Engineer: The target is a DUF3303 domain-containing protein from Cyanobacteriota.

Target sequence: MWLVTIYCSAESWRKEATAFNAIVAKYGVKPLATKKMKDDERRIMTFEVEDVSDAESFQDECLTLDGFTGQFESM

Starting antibody Fv, numbered sequentially along each chain: VH: EVQLVQSGAEVKKPGSSVKVSCKASGTIDLILLIHWVRQAPGQGLEWIGEILLDTGVTKYNQKFKDRATLTVDKSTSTAYMELSSLRSEDTAVYYCAREPTIGSNDNNGVWGQGTLVTVSS VL: DIQMTQSPSSVSASVGDRVTITCKASQSVRNFLAWYQQKPGKSPKLLIYKASSLQSGVPSRFSDSGSGTDFTLTISSLQPEDFATYFCQQFASQPTTFGGGTKVEIK

Backbone model:
Amino acid sequence: MWLVTIYCSAESWRKEATAFNAIVAKYGVKPLATKKMKDDERRIMTFEVEDVSDAESFQDECLTLDGFTGQFESM
Amino acid sequence: EVQLVQSGAEVKKPGSSVKVSCKASGTIDLILLIHWVRQAPGQGLEWIGEILLDTGVTKYNQKFKDRATLTVDKSTSTAYMELSSLRSEDTAVYYCAREPTIGSNDNNGVWGQGTLVTVSS
Amino acid sequence: DIQMTQSPSSVSASVGDRVTITCKASQSVRNFLAWYQQKPGKSPKLLIYKASSLQSGVPSRFSDSGSGTDFTLTISSLQPEDFATYFCQQFASQPTTFGGGTKVEIK
Repeated sequence: MWLVTIYCSAESWRKEATAFNAIVAKYGVKPLATKKMKDDERRIMTFEVEDVSDAESFQDECLTLDGFTGQFESM
Repeated sequence: EVQLVQSGAEVKKPGSSVKVSCKASGTIDLILLIHWVRQAPGQGLEWIGEILLDTGVTKYNQKFKDRATLTVDKSTSTAYMELSSLRSEDTAVYYCAREPTIGSNDNNGVWGQGTLVTVSS
Repeated sequence: DIQMTQSPSSVSASVGDRVTITCKASQSVRNFLAWYQQKPGKSPKLLIYKASSLQSGVPSRFSDSGSGTDFTLTISSLQPEDFATYFCQQFASQPTTFGGGTKVEIK
């Protein structure tokens, strides 16, 4: 299992949320949590992914969105 | 930057339990996966398990599954590792750590300072 | 579990020598490998991450090579402060596993 964590600003979410949701649907990843920070409304979204290749590809595609960052790690 | 500060050394008798704390501080409003690892004197490192600080979701090395319990207190950003039915071979330095990650938010990981647990009669 | 086999277990070398340490994984870990330095009584310090990324503040004399199953840490010109134990970690698969370590002793 792999933990994928995706970050974006409130501004980037307003611009790219539709594209991001399409990527989530494309990979069929299992969401674990969404956290919105009180101070600046950054979004932190976590996903559980079975295969390392899918985790890497999912993260890499999310990183094509402007203002999106992320990481993955063995879980 | 995240820092991990562990509780102090402990001396325990065989058959008892120990609970080691690991307080996360710094920029900890991100999701943190905390690993527990031990190092017996003169030996290599051995993974015990992991816990998500935010959710309390755990995974264990099968070797420790029946004796180790990982918990979190989210209000204090503190992870705990409890090891029961202690034996002399459980004498080790116990570390909490964050693994390196891969992505645009690469981090180099961080290790707690270690907690010596000595099990002796 | 992925077994990490590290060699040599120890090496004695002089200041200025080139030191090479190897790790072999029992199955591919791609580039999900880290190298650590550990001095007596201290927690491990990350040197190289993801099998090529030198960490901030780590001297450029440290480098690695390899991918898949065979990895090498190289110290190009050994310094007195490099006296330590070095080990690898795979983080491709659970449980994460570590090499047995290589103790580098200054001659």

Analyst: Every structure here, and every gain, loss or tie, is a computational estimate rather than a measurement.

Engineer: With H: and L: marking the antibody's heavy and light chains, what does tyrosine in place of L:Ala92 do?

Analyst: It scores below the starting sequence, which remains the parent sequence. The alanine, in CDR-L3, only grazes target Trp2. The tyrosine variant cannot be placed reliably, so contacts do not explain the drop.

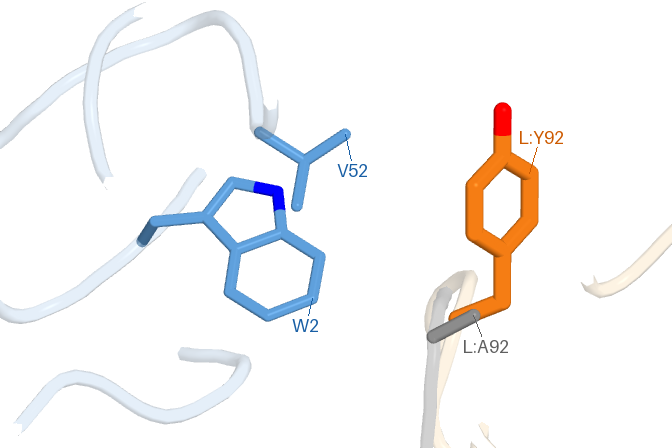
Tyrosine (orange) in place of L:Ala92 (gray), overlaid on the parent's pose, with target Trp2 and Val52 (blue). These views use one predicted model apiece and draw its polar contacts as dashes; the text follows the consensus of the predictions, so the two can differ.

Engineer: What about leucine in place of H:Thr55?

Analyst: It comes out ahead and becomes the parent sequence. The threonine in CDR-H2 has no consistent target contact, whereas leucine rests against target Ala33. The longer, nonpolar side chain probably helps by covering a small hydrophobic patch.

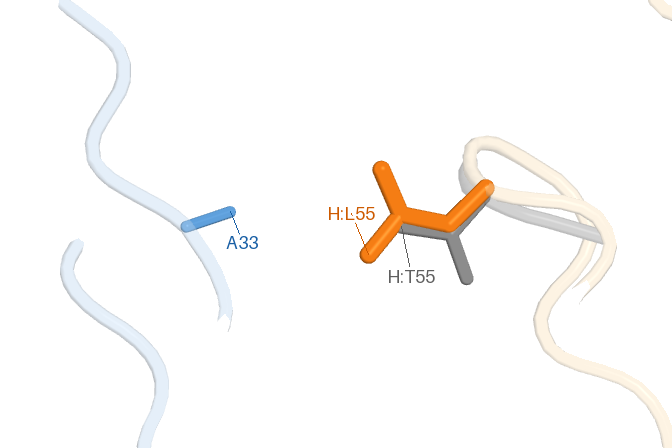
Leucine in place of H:Thr55, with target Ala33.

Engineer: And tryptophan in place of L:Gln94?

Analyst: That is predicted to be severely damaging. The CDR-L3 glutamine lies against target Met75 and hydrogen-bonds to its backbone. The variant has no dependable pose, but a rigid, bulky ring may fit the target's chain end less well than a flexible polar group.

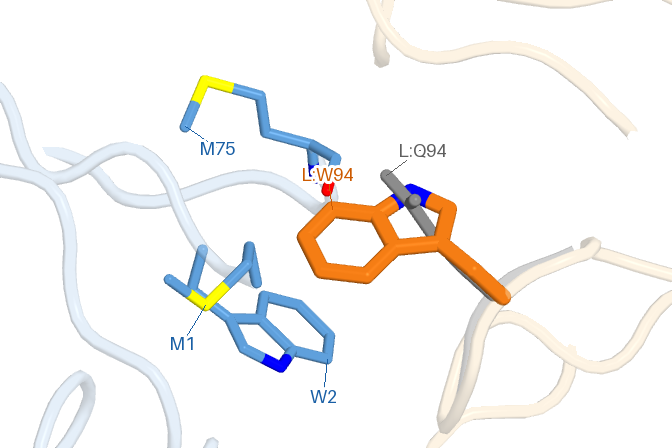
Tryptophan in place of L:Gln94, overlaid on the parent's pose, with target Met1, Trp2 and Met75.

Engineer: How does phenylalanine in place of H:Glu99 fare?

Analyst: It scores above the parent sequence and is carried forward. The CDR-H3 glutamate brushes target Ser74, while phenylalanine finds no lasting partner on the target, and H:Ser104 loses contact with target Leu63. These contacts do not account for the gain.

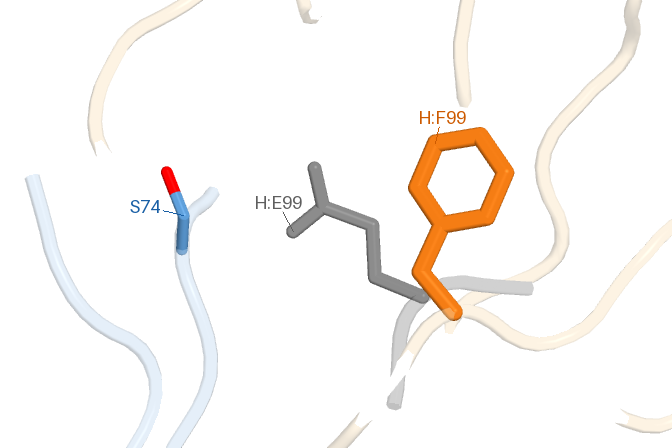
Phenylalanine in place of H:Glu99, with target Ser74.

Engineer: In the same loop, what about alanine in place of H:Gly103?

Analyst: It comes out behind. Glycine lightly touches target Gln59, Gly70 and Gln71, while alanine presses against Gln71. Elsewhere, H:Ser104 regains target Leu63 and L:Gln94 bonds to the backbone of target Met75. Added contacts evidently need not improve a design.

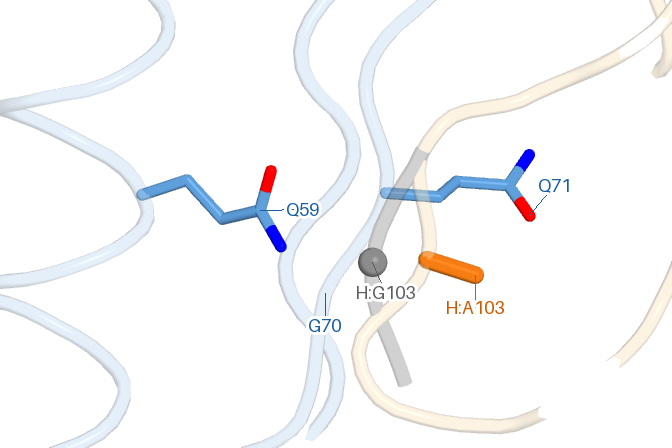
Alanine in place of H:Gly103, with target Gln59, Gly70 and Gln71.

Engineer: What happens with tyrosine in place of H:Arg98?

Analyst: It scores far below the parent sequence. The arginine, at the base of CDR-H3, forms a salt bridge with Glu73 on a target strand. Neutral tyrosine cannot replace that charge pairing, a likely cause of the loss, though the variant's pose is uncertain.

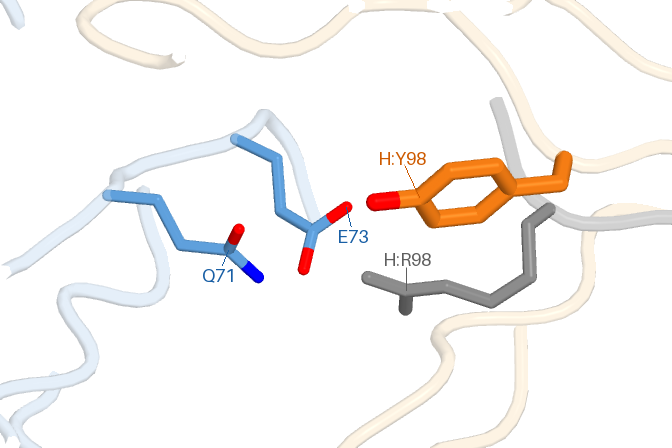
Tyrosine in place of H:Arg98, with target Gln71 and Glu73.

Engineer: And asparagine in place of H:Gly103?

Analyst: It is predicted to be tolerated, but glycine stays. Asparagine keeps the light touches on target Gln59, Gly70 and Gln71 and also skims Leu63. H:Ser104 loses its hydrogen bonding to target Gly70, while the backbone of L:Phe91 gains a bond to target Ser74, perhaps in compensation.

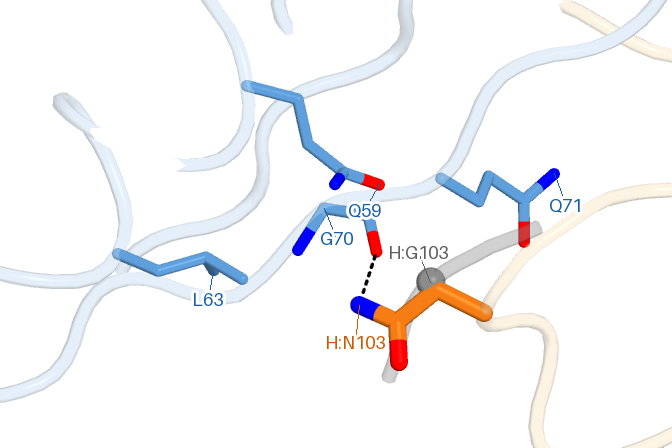
Asparagine in place of H:Gly103, with target Gln59, Leu63, Gly70 and Gln71.

Engineer: In CDR-H1, what does valine in place of H:Asp29 do?

Analyst: It scores about level and is not kept. In the parent sequence, aspartate lies against target Tyr7 and hydrogen-bonds to it. Valine makes no persistent contact, suggesting that this interaction contributes little.

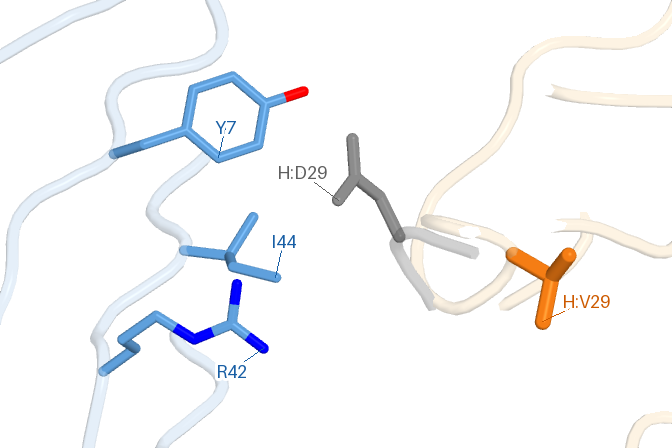
Valine in place of H:Asp29, with target Tyr7, Arg42 and Ile44.

Engineer: What about serine in place of H:Gly103?

Analyst: It comes out behind in the prediction. Like alanine, serine trades glycine's glancing contacts for closer packing against target Gln71. The tolerated asparagine only brushes that residue, so crowding Gln71 may matter more than size itself.

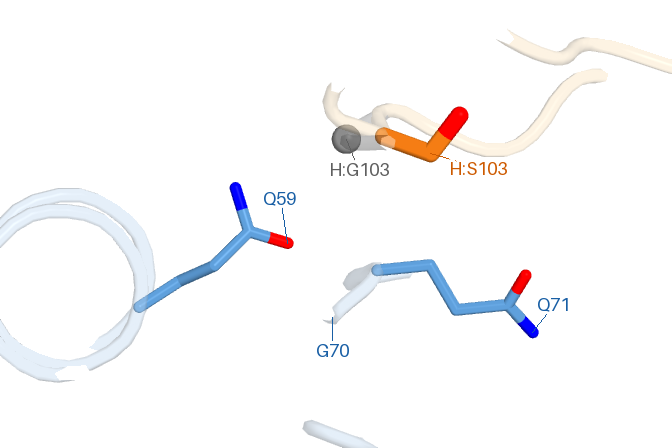
Serine in place of H:Gly103, with target Gln59, Gly70 and Gln71.

Engineer: How does a trial go with tyrosine in place of H:Leu33 and arginine in place of L:Lys50?

Analyst: The pair is predicted to be severely damaging. In CDR-L2, arginine preserves lysine's salt bridge to target Glu56. In CDR-H1, leucine sits against target Glu73 and Met75, whereas tyrosine meets Gln71 and hydrogen-bonds to Thr5. The pose shifts: H:Ile31 leaves target Thr46 for Thr5, Tyr7 and Gly70, and H:Leu30 loses target Lys35 and Met37. Tyrosine looks the likelier cause, but this trial cannot separate the changes.

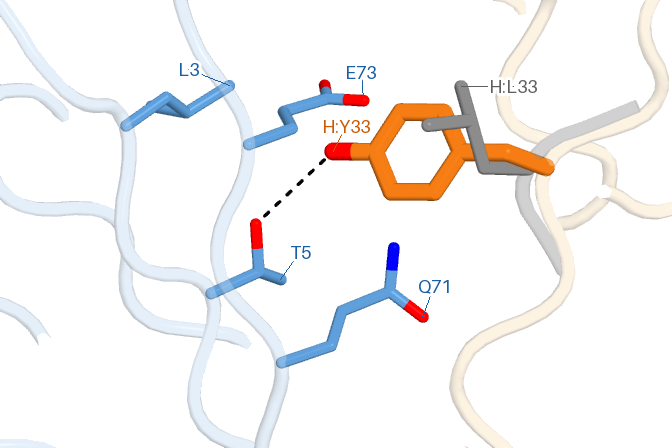
Tyrosine in place of H:Leu33, with the parent overlaid on the new pose and target Leu3, Thr5, Gln71 and Glu73.

Engineer: What about leucine in place of L:Phe91 together with tyrosine in place of L:Ala92?

Analyst: The pair is predicted to be advantageous, and both join the parent sequence. Both old residues graze target Trp2 and Ser74. Leucine does the same, while tyrosine settles against Trp2. Elsewhere, H:Asp29 gains target Met37, H:Ser104 gains target Leu63, H:Leu30 moves from target Lys35 and Met37 to Tyr7, and L:Arg30 loses target Val52.

This tyrosine alone scores below the starting sequence, so a smaller neighbour may give its ring room. The heavy chain also differs between those trials, however, and neither change can take sole credit.

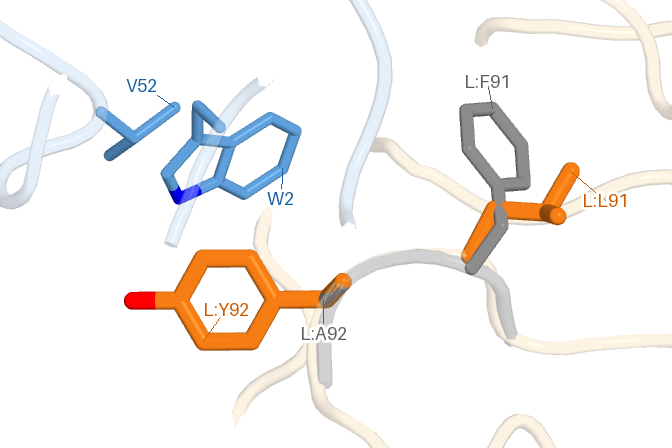
Leucine in place of L:Phe91 and tyrosine in place of L:Ala92, with target Trp2 and Val52.

Engineer: And phenylalanine in place of H:Leu30 with valine in place of H:Leu33?

Analyst: Together they score below the parent sequence. Phenylalanine exchanges target Tyr7 for Lys35 and Met37, and H:Asp29 loses its contact with that methionine. The shorter valine gives up leucine's packing against target Glu73 and Met75, only just reaching Leu3 and Glu73. That looser fit could explain the drop, though either change may contribute.

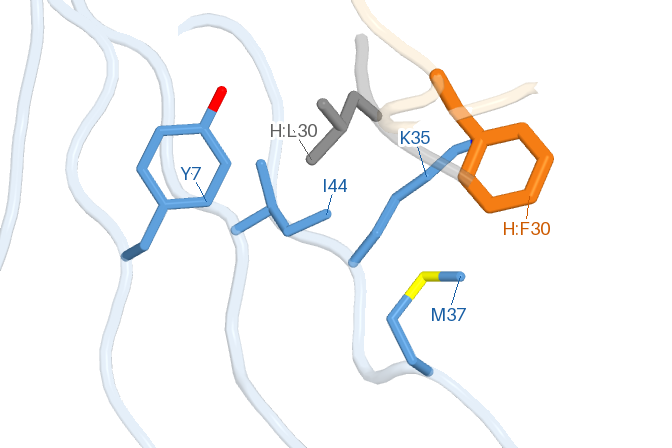
Phenylalanine in place of H:Leu30, with target Tyr7, Lys35, Met37 and Ile44.

Engineer: In CDR-H2, what does tryptophan in place of H:Glu50 do?

Analyst: It comes out about even, so glutamate stays. Both side chains lie against target Met75, suggesting that this contact needs no charge. H:Lys59 loses its bond to that methionine's backbone, H:Leu30 loses target Tyr7, and H:Asp29 moves from target Met37 to Ile44.

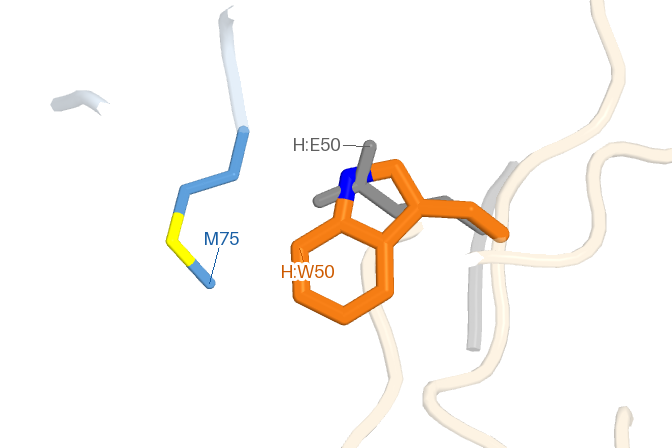
Tryptophan in place of H:Glu50, with target Met75.

Engineer: How about tyrosine in place of L:Phe32?

Analyst: The change is predicted to be tolerated and is not adopted. Either ring in CDR-L1 nestles against target Trp2, Val52 and Phe72, so the shared aromatic core probably does the work. H:Asn105 gains a hydrogen bond to target Thr69, and H:Leu30 swaps target Tyr7 for Lys35, without net benefit.

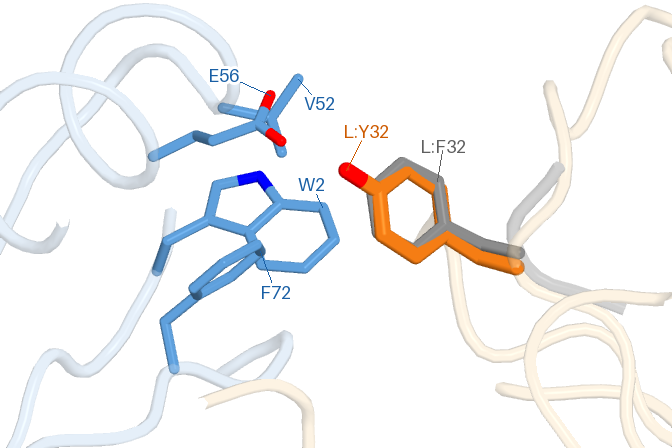
Tyrosine in place of L:Phe32, with target Trp2, Val52, Glu56 and Phe72.

Engineer: And arginine in place of L:Gln94?

Analyst: It scores level with the parent sequence, which stands. Arginine retains glutamine's contact with target Met75 and adds packing and hydrogen bonding at Ser74. Among other rearrangements, H:Lys59 stops packing against target Met75. Unlike tryptophan, glutamine and arginine are flexible and strongly polar, which may be why both fit.

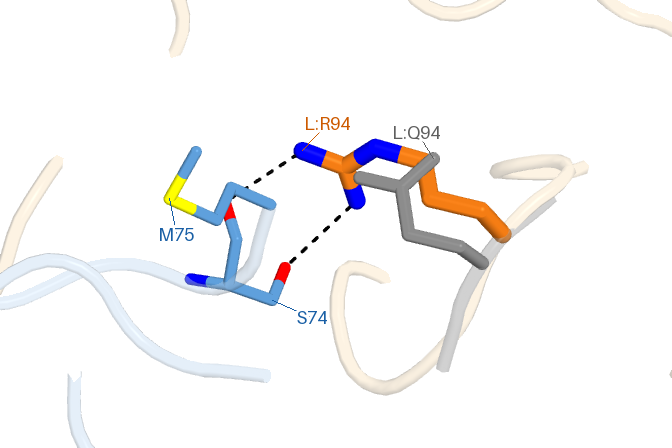
Arginine in place of L:Gln94, with target Ser74 and Met75.

Engineer: What happens with tyrosine in place of H:Asp29 and histidine in place of H:Arg98?

Analyst: They come out far behind. Aspartate contacts target Met37, near the like-charged Asp39, and arginine pairs with target Glu73. Neither replacement holds a target contact. Given the earlier single changes at these positions, the missing salt bridge is the stronger suspect, since histidine is shorter and mostly neutral, but its effect is not isolated.

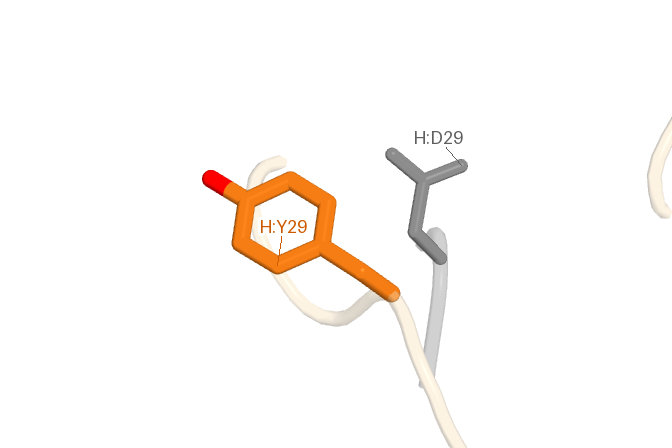
Tyrosine in place of H:Asp29, with the parent overlaid on the new pose and no target residue close enough to draw.

Engineer: What about proline in place of H:Asn105?

Analyst: It is predicted to be neutral and is not carried forward. The CDR-H3 asparagine only skims target Tyr7, Thr69 and Gly70. Proline's backbone accepts a hydrogen bond from target Gln71, possibly offsetting a bond lost between H:Ser104 and target Gly70 and packing lost between H:Lys59 and target Met75.

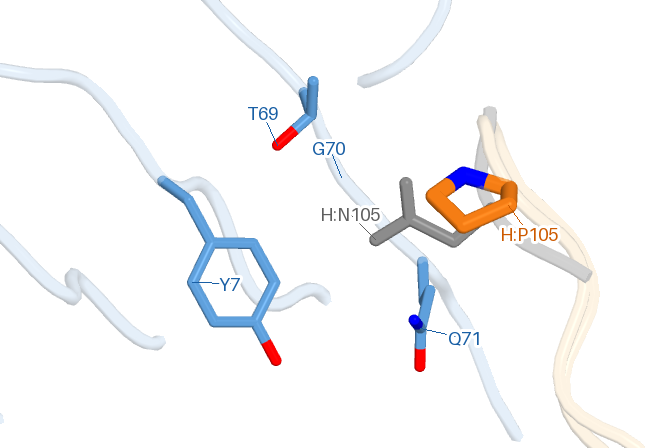
Proline in place of H:Asn105, with target Tyr7, Thr69, Gly70 and Gln71.

Engineer: And tyrosine in place of H:Leu33 on its own?

Analyst: It scores far below the parent sequence. Leucine's packing against target Glu73 and Met75 gives way to contact with Gln71 and a hydrogen bond to Glu73. The antibody shifts, taking H:Glu50 away from target Met75 and close to the like-charged Glu73. The ring is probably too large for this site, and it does its damage without any change at L:Lys50.

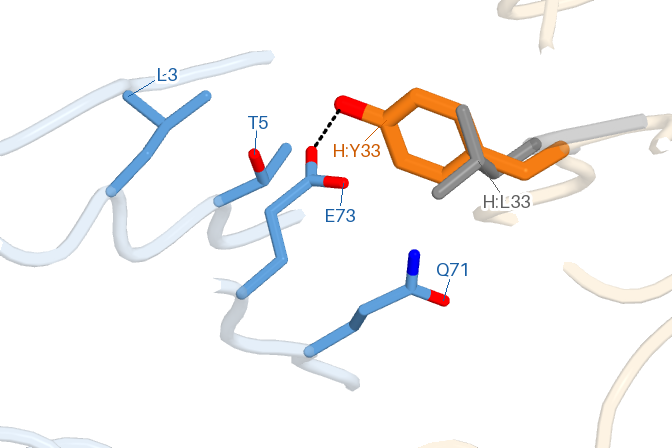
Tyrosine in place of H:Leu33 alone, with the parent overlaid on the new pose and target Leu3, Thr5, Gln71 and Glu73.

Engineer: Which sequence ranks highest overall?

Analyst: The one carrying H:Leu55, H:Phe99, L:Leu91 and L:Tyr92. It scores far above the start, and its interface is confidently predicted.

Its sequence is: VH: EVQLVQSGAEVKKPGSSVKVSCKASGTIDLILLIHWVRQAPGQGLEWIGEILLDLGVTKYNQKFKDRATLTVDKSTSTAYMELSSLRSEDTAVYYCARFPTIGSNDNNGVWGQGTLVTVSS VL: DIQMTQSPSSVSASVGDRVTITCKASQSVRNFLAWYQQKPGKSPKLLIYKASSLQSGVPSRFSDSGSGTDFTLTISSLQPEDFATYFCQQLYSQPTTFGGGTKVEIK

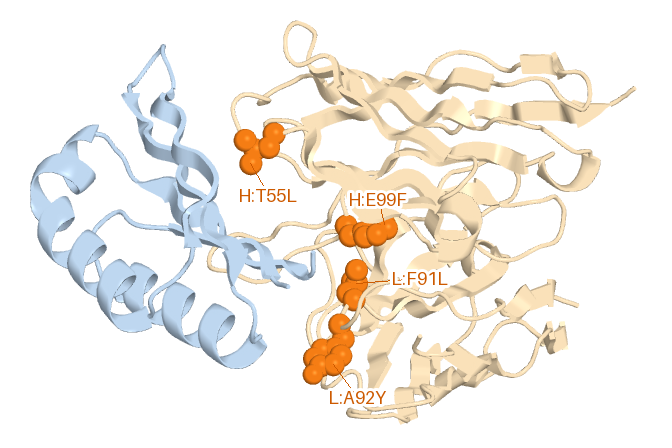
The whole final complex, with the target pale blue, the antibody pale orange and side chains that differ from the start as orange spheres.

Engineer: What does this target want from a binder?

Analyst: The predictions favor an interface built along target Gly70 to Met75. H:Ile102 and H:Ser104 pair backbone to backbone with target Phe72 and Gly70, while H:Thr101 and H:Asn107 hydrogen-bond to target Gln71. The clearest side-chain preferences are a long, positive residue at H:98 for target Glu73 and a medium aliphatic one at H:33 against target Glu73 and Met75.

Around that core, they favor an aromatic ring at L:32 for target Trp2, Val52 and Phe72, leucine at H:55 beside target Leu32 and Ala33, and a flexible polar residue at L:94. Tyrosine at L:92 against target Trp2 is favored in combination with leucine at L:91, and phenylalanine at H:99 helps for reasons the contacts leave open. H:29, H:50 and H:105 each tolerate a very different side chain.

The changes to avoid, by these predictions, are removing the charge at H:98, tyrosine at H:33, tryptophan at L:94, and alanine or serine at H:103.